The target is a bacterial DUF488 domain-containing protein.

Target sequence: MKLFTIGFSGKSAEEFFNLLTRNNIQKVIDIRLNNKSQLAGFTNIKHFPYFLKLHGIKYEHNKLFFPTEELLKNYKNKKITWEEYENIFLNLLKERKIEDKININDFENAVLLCSEKTADKCHRRLSAEYLKKFFNIEIIHL

Starting binder: NAKEEVIELLRQNPEPNLEIIQKIADLIVKLVKEGGGLTKEEGLDLLEDAEDHYIESMSENSIKIYQYIEKKIKELQ

The predicted pose of the binder on its target:
């Protein structure tokens, strides 16, 4: 099955929603710790579910995939490297036992959302790669 | 009124431009400390909103912006 990821930074609303509709996305799984910032633009929780609804797309904010605030602060304050961040985040998913708590069929035609322009330094990639260990997944970064 | 003007500045500058965001953060502190139409609570709310945005971004500019905003929050506290 295909599991998509997407980031909204550097995309217009038109580009973003066209990517979703062209790939037949039926649900956005928002894995951001914070979705309320004025700087989130069209992805702010005040507006985003409505915009998705206009395209026939469901919205979910899924805390199973959130980084912790402490992890983010440690990285942002340079107390840990990106590699250490990766290892800590992957262990967080393992400790949460997310593979036992989700129904992988709910991720069919879904996209993992975060803010980052590219997936390389983003927990959306780490989350998708973690799930691929347990399920037959092809990861597609949009 | 001052709060709405700052919100609009933040909305118009969504990209992690360090120089621009530093100027907006400095303006928030000035408007609080010099009686420019922001309460301390309003200034902290604006800075914390911006911090929440930049804490999850991993670019070098976003790291510098996050650290600068943290510094300004501490100045108001």
């Amino acid at each position: 099955m295909k599991l998509f990821t997407i980031g909204f930074s550097g995309k217009s609303a038109e580009e973003f929603f066209n990517l979703l509709t062209r790939n037949n996305i039926q649900k956005v799984i928002d894995i951001r710790l914070n979705n309320k910032s004025q700087l989130a633009g069209f992805t702010n929780i005040k507006h985003f579910p409505y915009f998705l609804k206009l395209h026939g797309i469901k919205y979910e904010h899924n805390k199973l995939f959130f980084p912790t605030e402490e992890l983010l602060k440690n990285y942002k304050n340079k107390k840990i490297t990106w590699e250490e961040y990766e290892n800590i985040f992957l262990n967080l998913l393992k400790e949460r036992k997310i593979e036992d708590k989700i129904n992988i069929n709910d991720f069919e035609n879904a996209v993992l959302l975060c803010s980052e322009k590219t997936a390389d330094k983003c927990h959306r990639r780490l989350s998708a790669e973690y799930l691929k260990k347990f399920f037959n997944i092809e990861i597609i970064h949009l | 009124n001052a709060k709405e003007e700052v919100i609009e500045l933040l909305r118009q500058n969504p990209e992690p431009n360090l120089e621009i965001i530093q100027k907006i953060a400095d303006l928030i502190v000035k408007l609080v400390k010099e009686g420019g139409g922001l309460t301390k609570e309003e200034g902290l709310d604006l800075l914390e909103d911006a911090e929440d945005h930049y804490i999850e971004s991993m670019s070098e500019n976003s790291i510098k912006i996050y650290q600068y905003i943290e510094k300004k929050i501490k100045e108001l506290q």

Every structure and shift in binding described here is a computer model's prediction rather than a measurement.

Q: What does I7V+P14F+S62P+Q67H do to the starting binder, our first baseline?

A: It makes binding much less likely, by the model, which cannot place the design reliably. In the baseline, I7 in helix 1 rests on target Q38, and Q67 in helix 4 hydrogen-bonds to the backbone of target K76. Proline may also distort helix 4, but the changes cannot be separated.

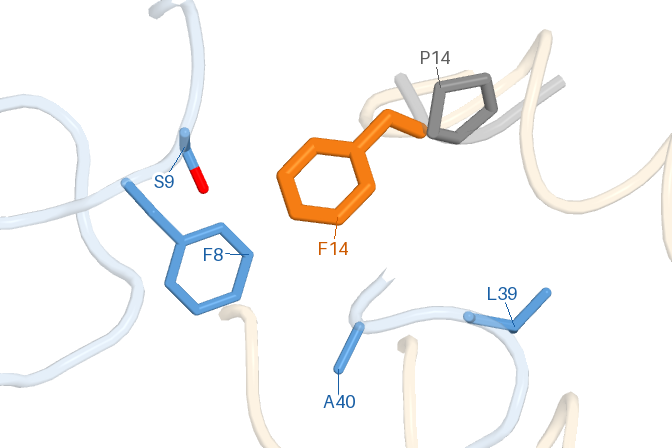
P14F near target F8, L39 and A40, with the old side chain gray, the new one orange and target residues blue. In every panel, a dashed line is a polar contact in that particular model; only those that persist from model to model count as bonds in the text.

Q: How does D49R+E56W+I63M+Y66I fare?

A: The predicted effect is strongly negative, with no dependable complex. Helix 3 gives up two acids: D49, which hydrogen-bonds to target S37 and Q38, and E56, which bonds to the backbone of target L33 and N34. Helix 4's packing against target K76 may suffer too.

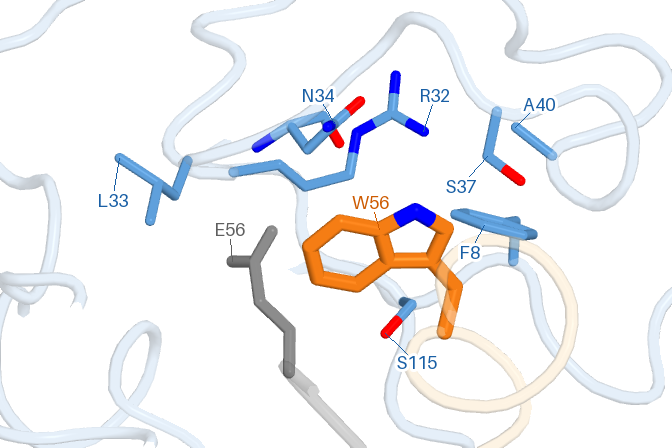
E56W on the baseline's pose, near target R32, L33 and N34.

Q: What about I55P+E56D+I63A?

A: This design is much less likely to bind, by the model, and its position is uncertain. I55 normally leans on target L72, and I63 on target Y75 and K76. Proline may break helix 3, while the two shortened side chains offer less reach.

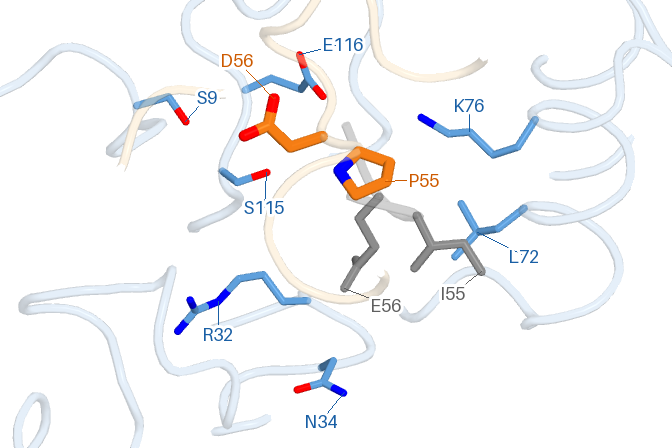
I55P+E56D on the baseline's pose, near target R32, N34 and L72.

Q: What happens with H53Y?

A: The predicted effect is positive, and this becomes the baseline. Histidine at this helix 3 position contacts target L39; tyrosine keeps that and adds target F8, S37 and A40. The larger ring probably covers this mostly nonpolar patch better.

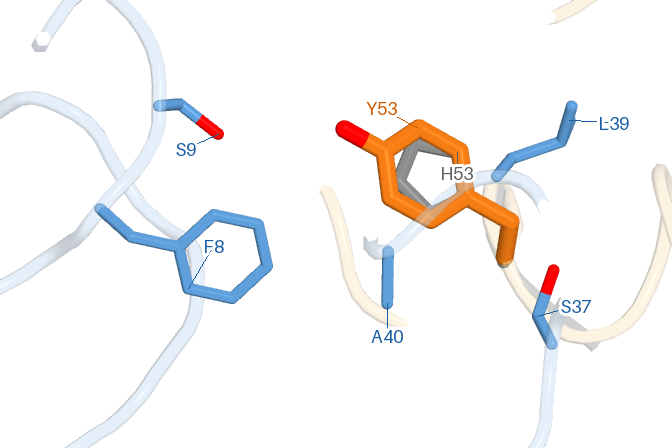
H53Y beside target F8, S37, L39 and A40.

Q: How does E15F+E56D+Y66Q compare?

A: Binding is much less likely, by the model. In its loop, F15 gains packing on target F8, A40 and F42. D56 keeps the hydrogen bonds to the target backbone but no longer reaches target L72, and Q66 trades packing on target K76 for a hydrogen bond. Binder Q67 also loses its bond to that lysine. These mixed contacts do not explain so large a drop.

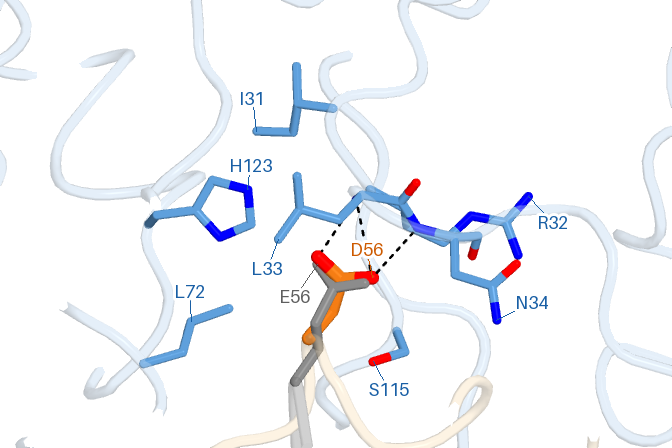
E56D beside target R32, L33, N34 and L72.

Q: What does Y54K do?

A: The predicted effect is strongly negative, leaving no trustworthy placement. Y54, in helix 3, lies against target L39 and makes a backbone hydrogen bond to target K76. Lysine may remove useful aromatic packing while bringing like charges together.

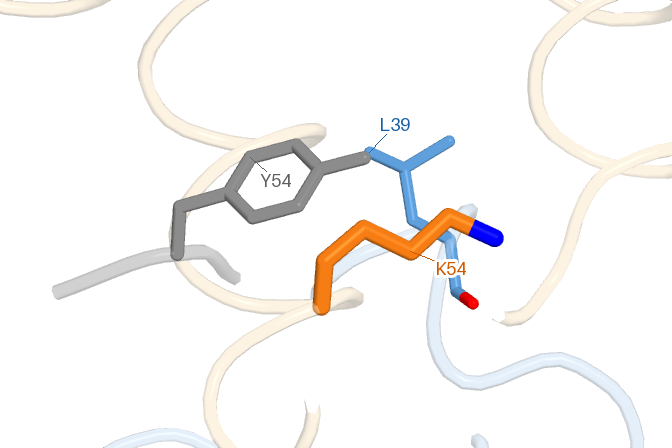
Y54K on the baseline's pose, near target L39.

Q: What about M58I?

A: The design is less likely to bind, by the model. From the loop after helix 3, M58 nestles among target Y75, W82, Y85, E116 and K121. Isoleucine keeps all but Y85, suggesting that its shorter, branched shape underfills this aromatic pocket.

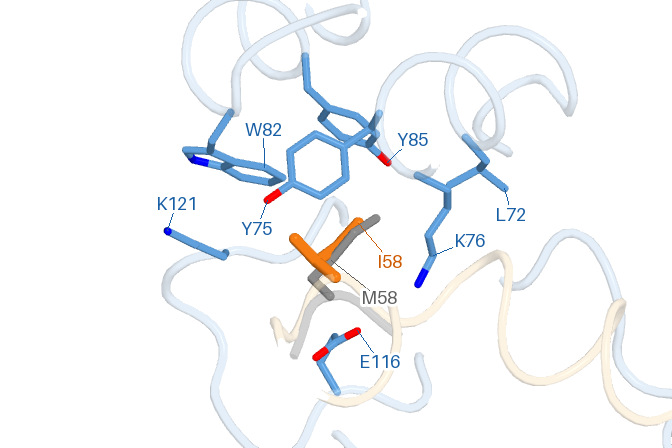
M58I among target Y75, W82 and Y85.

Q: How does D49W+A50L+Y53K+E56N fare?

A: The predicted effect is sharply negative, and no clear binding mode emerges. All the changes fall in helix 3, replacing both hydrogen-bonding acids and the ring that covers target F8 and L39. Any of them could be responsible.

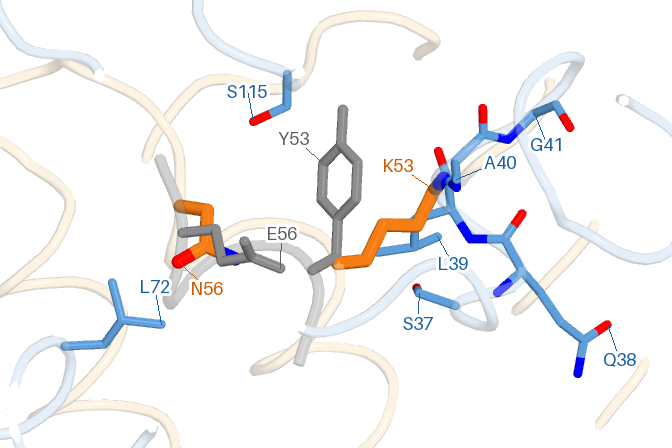
Y53K+E56N on the baseline's pose, near target S37, L39 and L72.

Q: What happens with I7L+S57F+M58P+E70Q?

A: By the model, binding becomes less likely. L7 still meets target Q38, and loop residue F57 gains target S9, S115 and E116. However, P58 loses target W82 and Y85, and binder E56 slips off target R32 and L72, which may outweigh the gains.

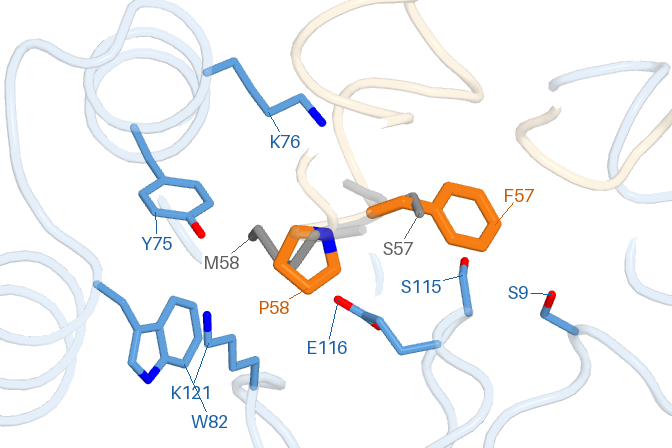
S57F+M58P near target S9, Y75, W82 and E116.

Q: What does M58P do alone?

A: Its predicted effect is negative. Proline adds a backbone hydrogen bond to target Y75 but, like isoleucine, misses target Y85. That again suggests the pocket favors a longer reach.

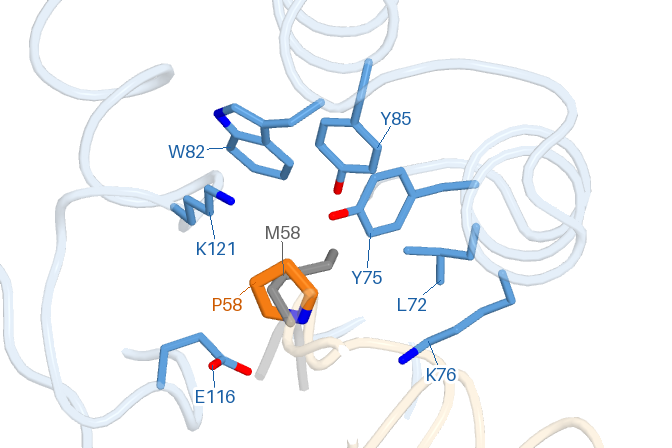
M58P among target Y75, W82 and Y85.

Q: How does R11Y+D49S+D52E+E56K compare?

A: It is far less likely to bind, by the model, which finds no reliable fit. The changes affect helix 3's contacts with target N34, S37 and Q38. They also put a positive charge where E56 meets target R32, a plausible source of repulsion.

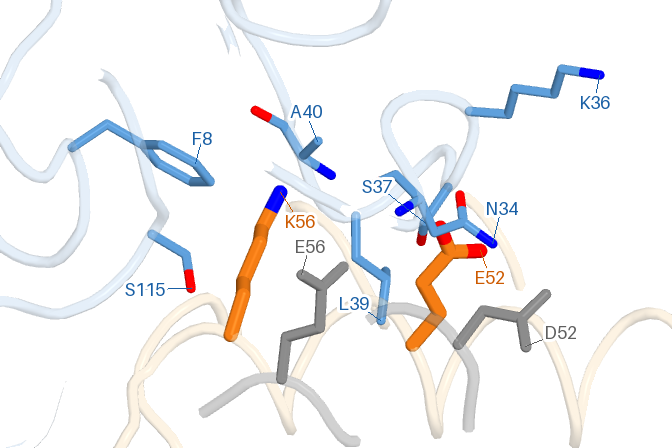
D52E+E56K on the baseline's pose, near target N34, K36 and S37.

Q: What about L10F+I55V+M58R?

A: The predicted effect is strongly negative, with the complex unresolved. L10 and I55 normally touch target L39 and L72, respectively, and both are resized. Burying arginine's charge in the aromatic pocket may be costly too.

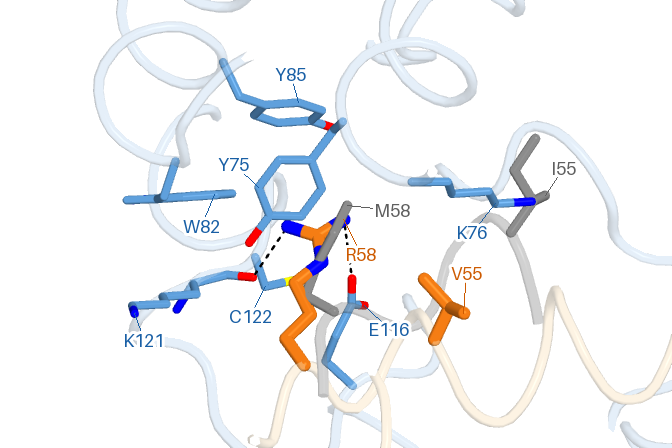
I55V+M58R near target Y75, W82, Y85 and K121.

Q: What happens with A50Y+E56L+Y66L?

A: Binding is much less likely, by the model, and the new contacts are uncertain. Leucine's side chain cannot reproduce E56's hydrogen bonds to target L33 and N34. Extra bulk near target L39, or losing the ring against target K76, could also contribute.

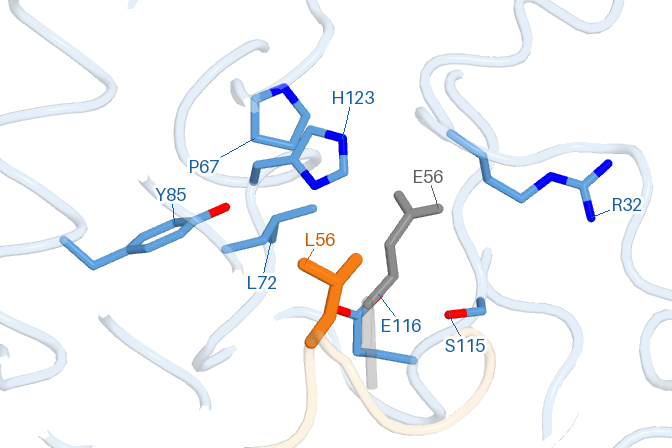
E56L near target R32, P67 and L72.

Q: How does D52T+Y53F+E56W+S57R fare?

A: The predicted effect is heavily negative, without a convincing arrangement on the target. Phenylalanine preserves a ring at binder position 53, but bulky tryptophan may fit poorly where E56 meets target R32, L33 and N34. No single change is isolated here.

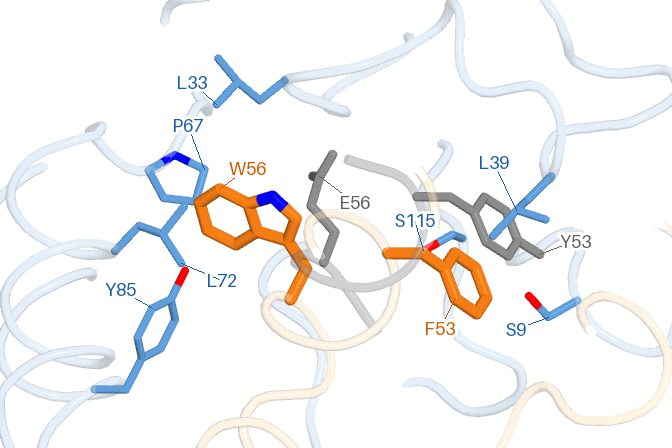
Y53F+E56W near target L33, L39 and L72.

Q: What does S59V do?

A: It leaves the design much less likely to bind, by the model, with no settled position. S59 only grazes target E116, so contacts do not explain this. Branched valine might disturb the binder loop that presents M58.

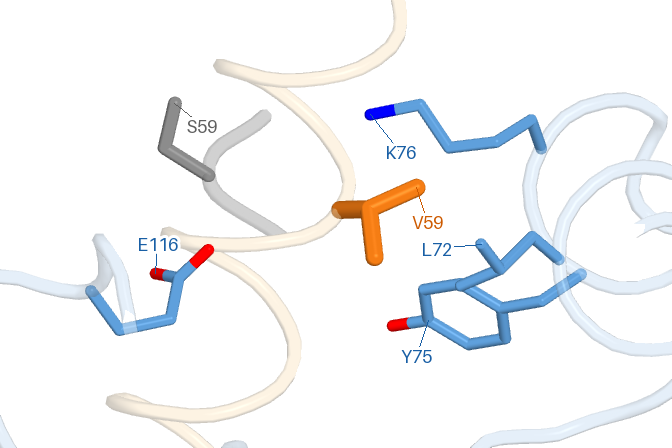
S59V on the baseline's pose, near target Y75, K76 and E116.

Q: What about L10S+D49I+E56A+Y66N?

A: The predicted effect is strongly negative, and the model cannot position the binder with confidence. The changes strip out helix 3's hydrogen-bonding acids and shrink the side chains resting on target L39 and K76, probably weakening several patches at once.

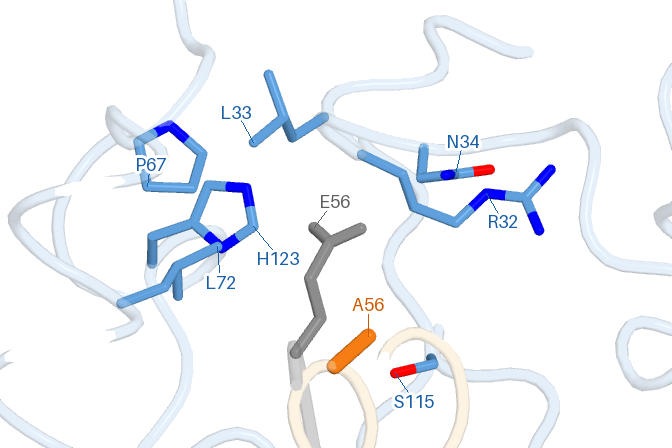
E56A on the baseline's pose, near target R32, L33 and N34.

Q: How does S57F+M58F+I63T compare?

A: It is more likely to bind, by the model, and these changes join H53Y in the baseline. F57 adds packing on target S9, S115 and E116. F58 retains target Y75, W82 and Y85, reaches target L72 and adds a backbone hydrogen bond to Y75. T63 gains a hydrogen bond to target K76, although binder D49 and D52 lose some contact. A ring plausibly suits the aromatic pocket, but the credit belongs to the combination.

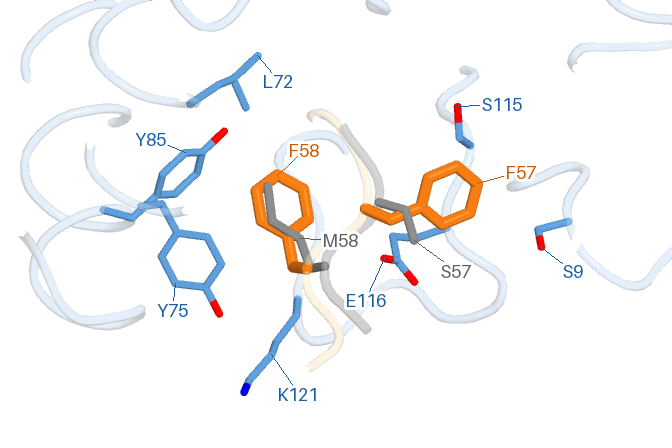
S57F+M58F near target S9, L72, Y75, Y85 and E116.

Q: What happens with R11Q+P14A+S62G?

A: The predicted effect is about neutral, so the baseline stays. Q11, in helix 1, hydrogen-bonds to the backbone of target Q38, and loop residue A14 settles against target L39. G62 gives up serine's hydrogen bond to target K76, perhaps offsetting those gains.

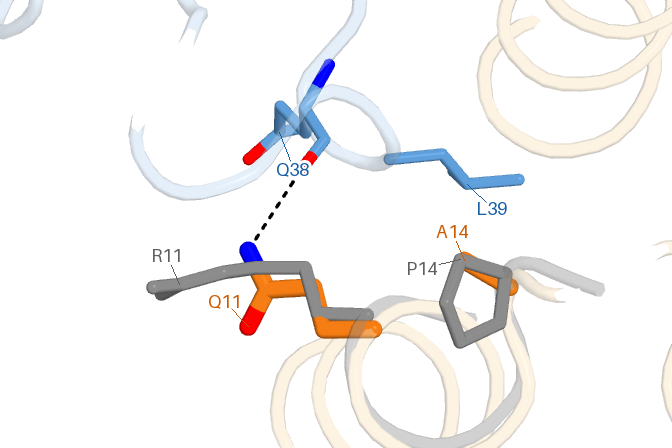
R11Q+P14A beside target Q38 and L39.

Q: What about K3Y+R11Q+P14A+N61D?

A: The design is more likely to bind, by the model, and becomes the baseline. Q11 and A14 make the same new contacts, this time with S62 retained. Y3, in helix 1, hydrogen-bonds to target Q38 where lysine had no lasting contact, while position 61 still has no steady partner. Binder E15 exchanges hydrogen bonds to target S9 and G10 for a salt bridge with target K117. Added bonding around Q38 may help, though no change is tested alone.

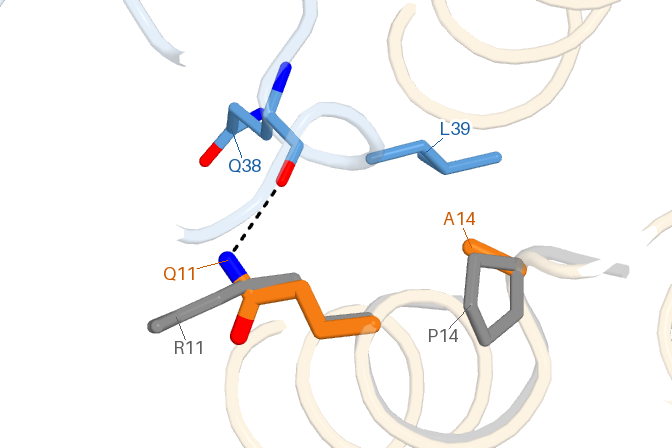
R11Q+P14A next to target Q38 and L39.

The best design overall carries K3Y+R11Q+P14A+H53Y+S57F+M58F+N61D+I63T. By the model, it is much more likely to bind than the starting binder, and its interface is predicted with confidence.

Its sequence: NAYEEVIELLQQNAEPNLEIIQKIADLIVKLVKEGGGLTKEEGLDLLEDAEDYYIEFFSEDSTKIYQYIEKKIKELQ

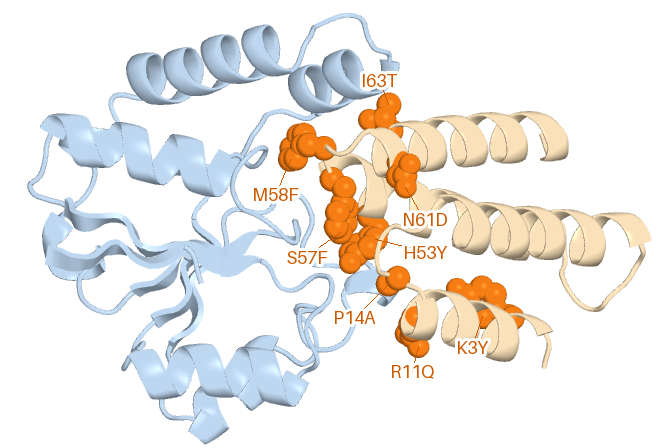
The whole complex, with the target pale blue, the binder pale orange and side chains that differ from the start as orange spheres.

So what does this target want from a binder? The predictions favor aromatic side chains on two patches. One is tyrosine at binder position 53, against target F8, L39 and A40, the only gain traced to a single change. The other is the pocket of target Y75, W82 and Y85, where position 58 does best with a nonpolar side chain that reaches Y85: methionine, or phenylalanine in company with F57 and T63.

Around these, the predictions favor hydrogen bonds: binder D49 and E56 to the target's stretch from L33 to Q38, binder Y3 and Q11 to target Q38, and binder S62, T63 and Q67 to target K76. Every design that replaces E56 fares much worse, although each carries other changes too.

In the binder, the predictions argue against isoleucine or proline at 58, lysine in place of Y54, and valine at 59, where even a residue with little target contact appears to matter.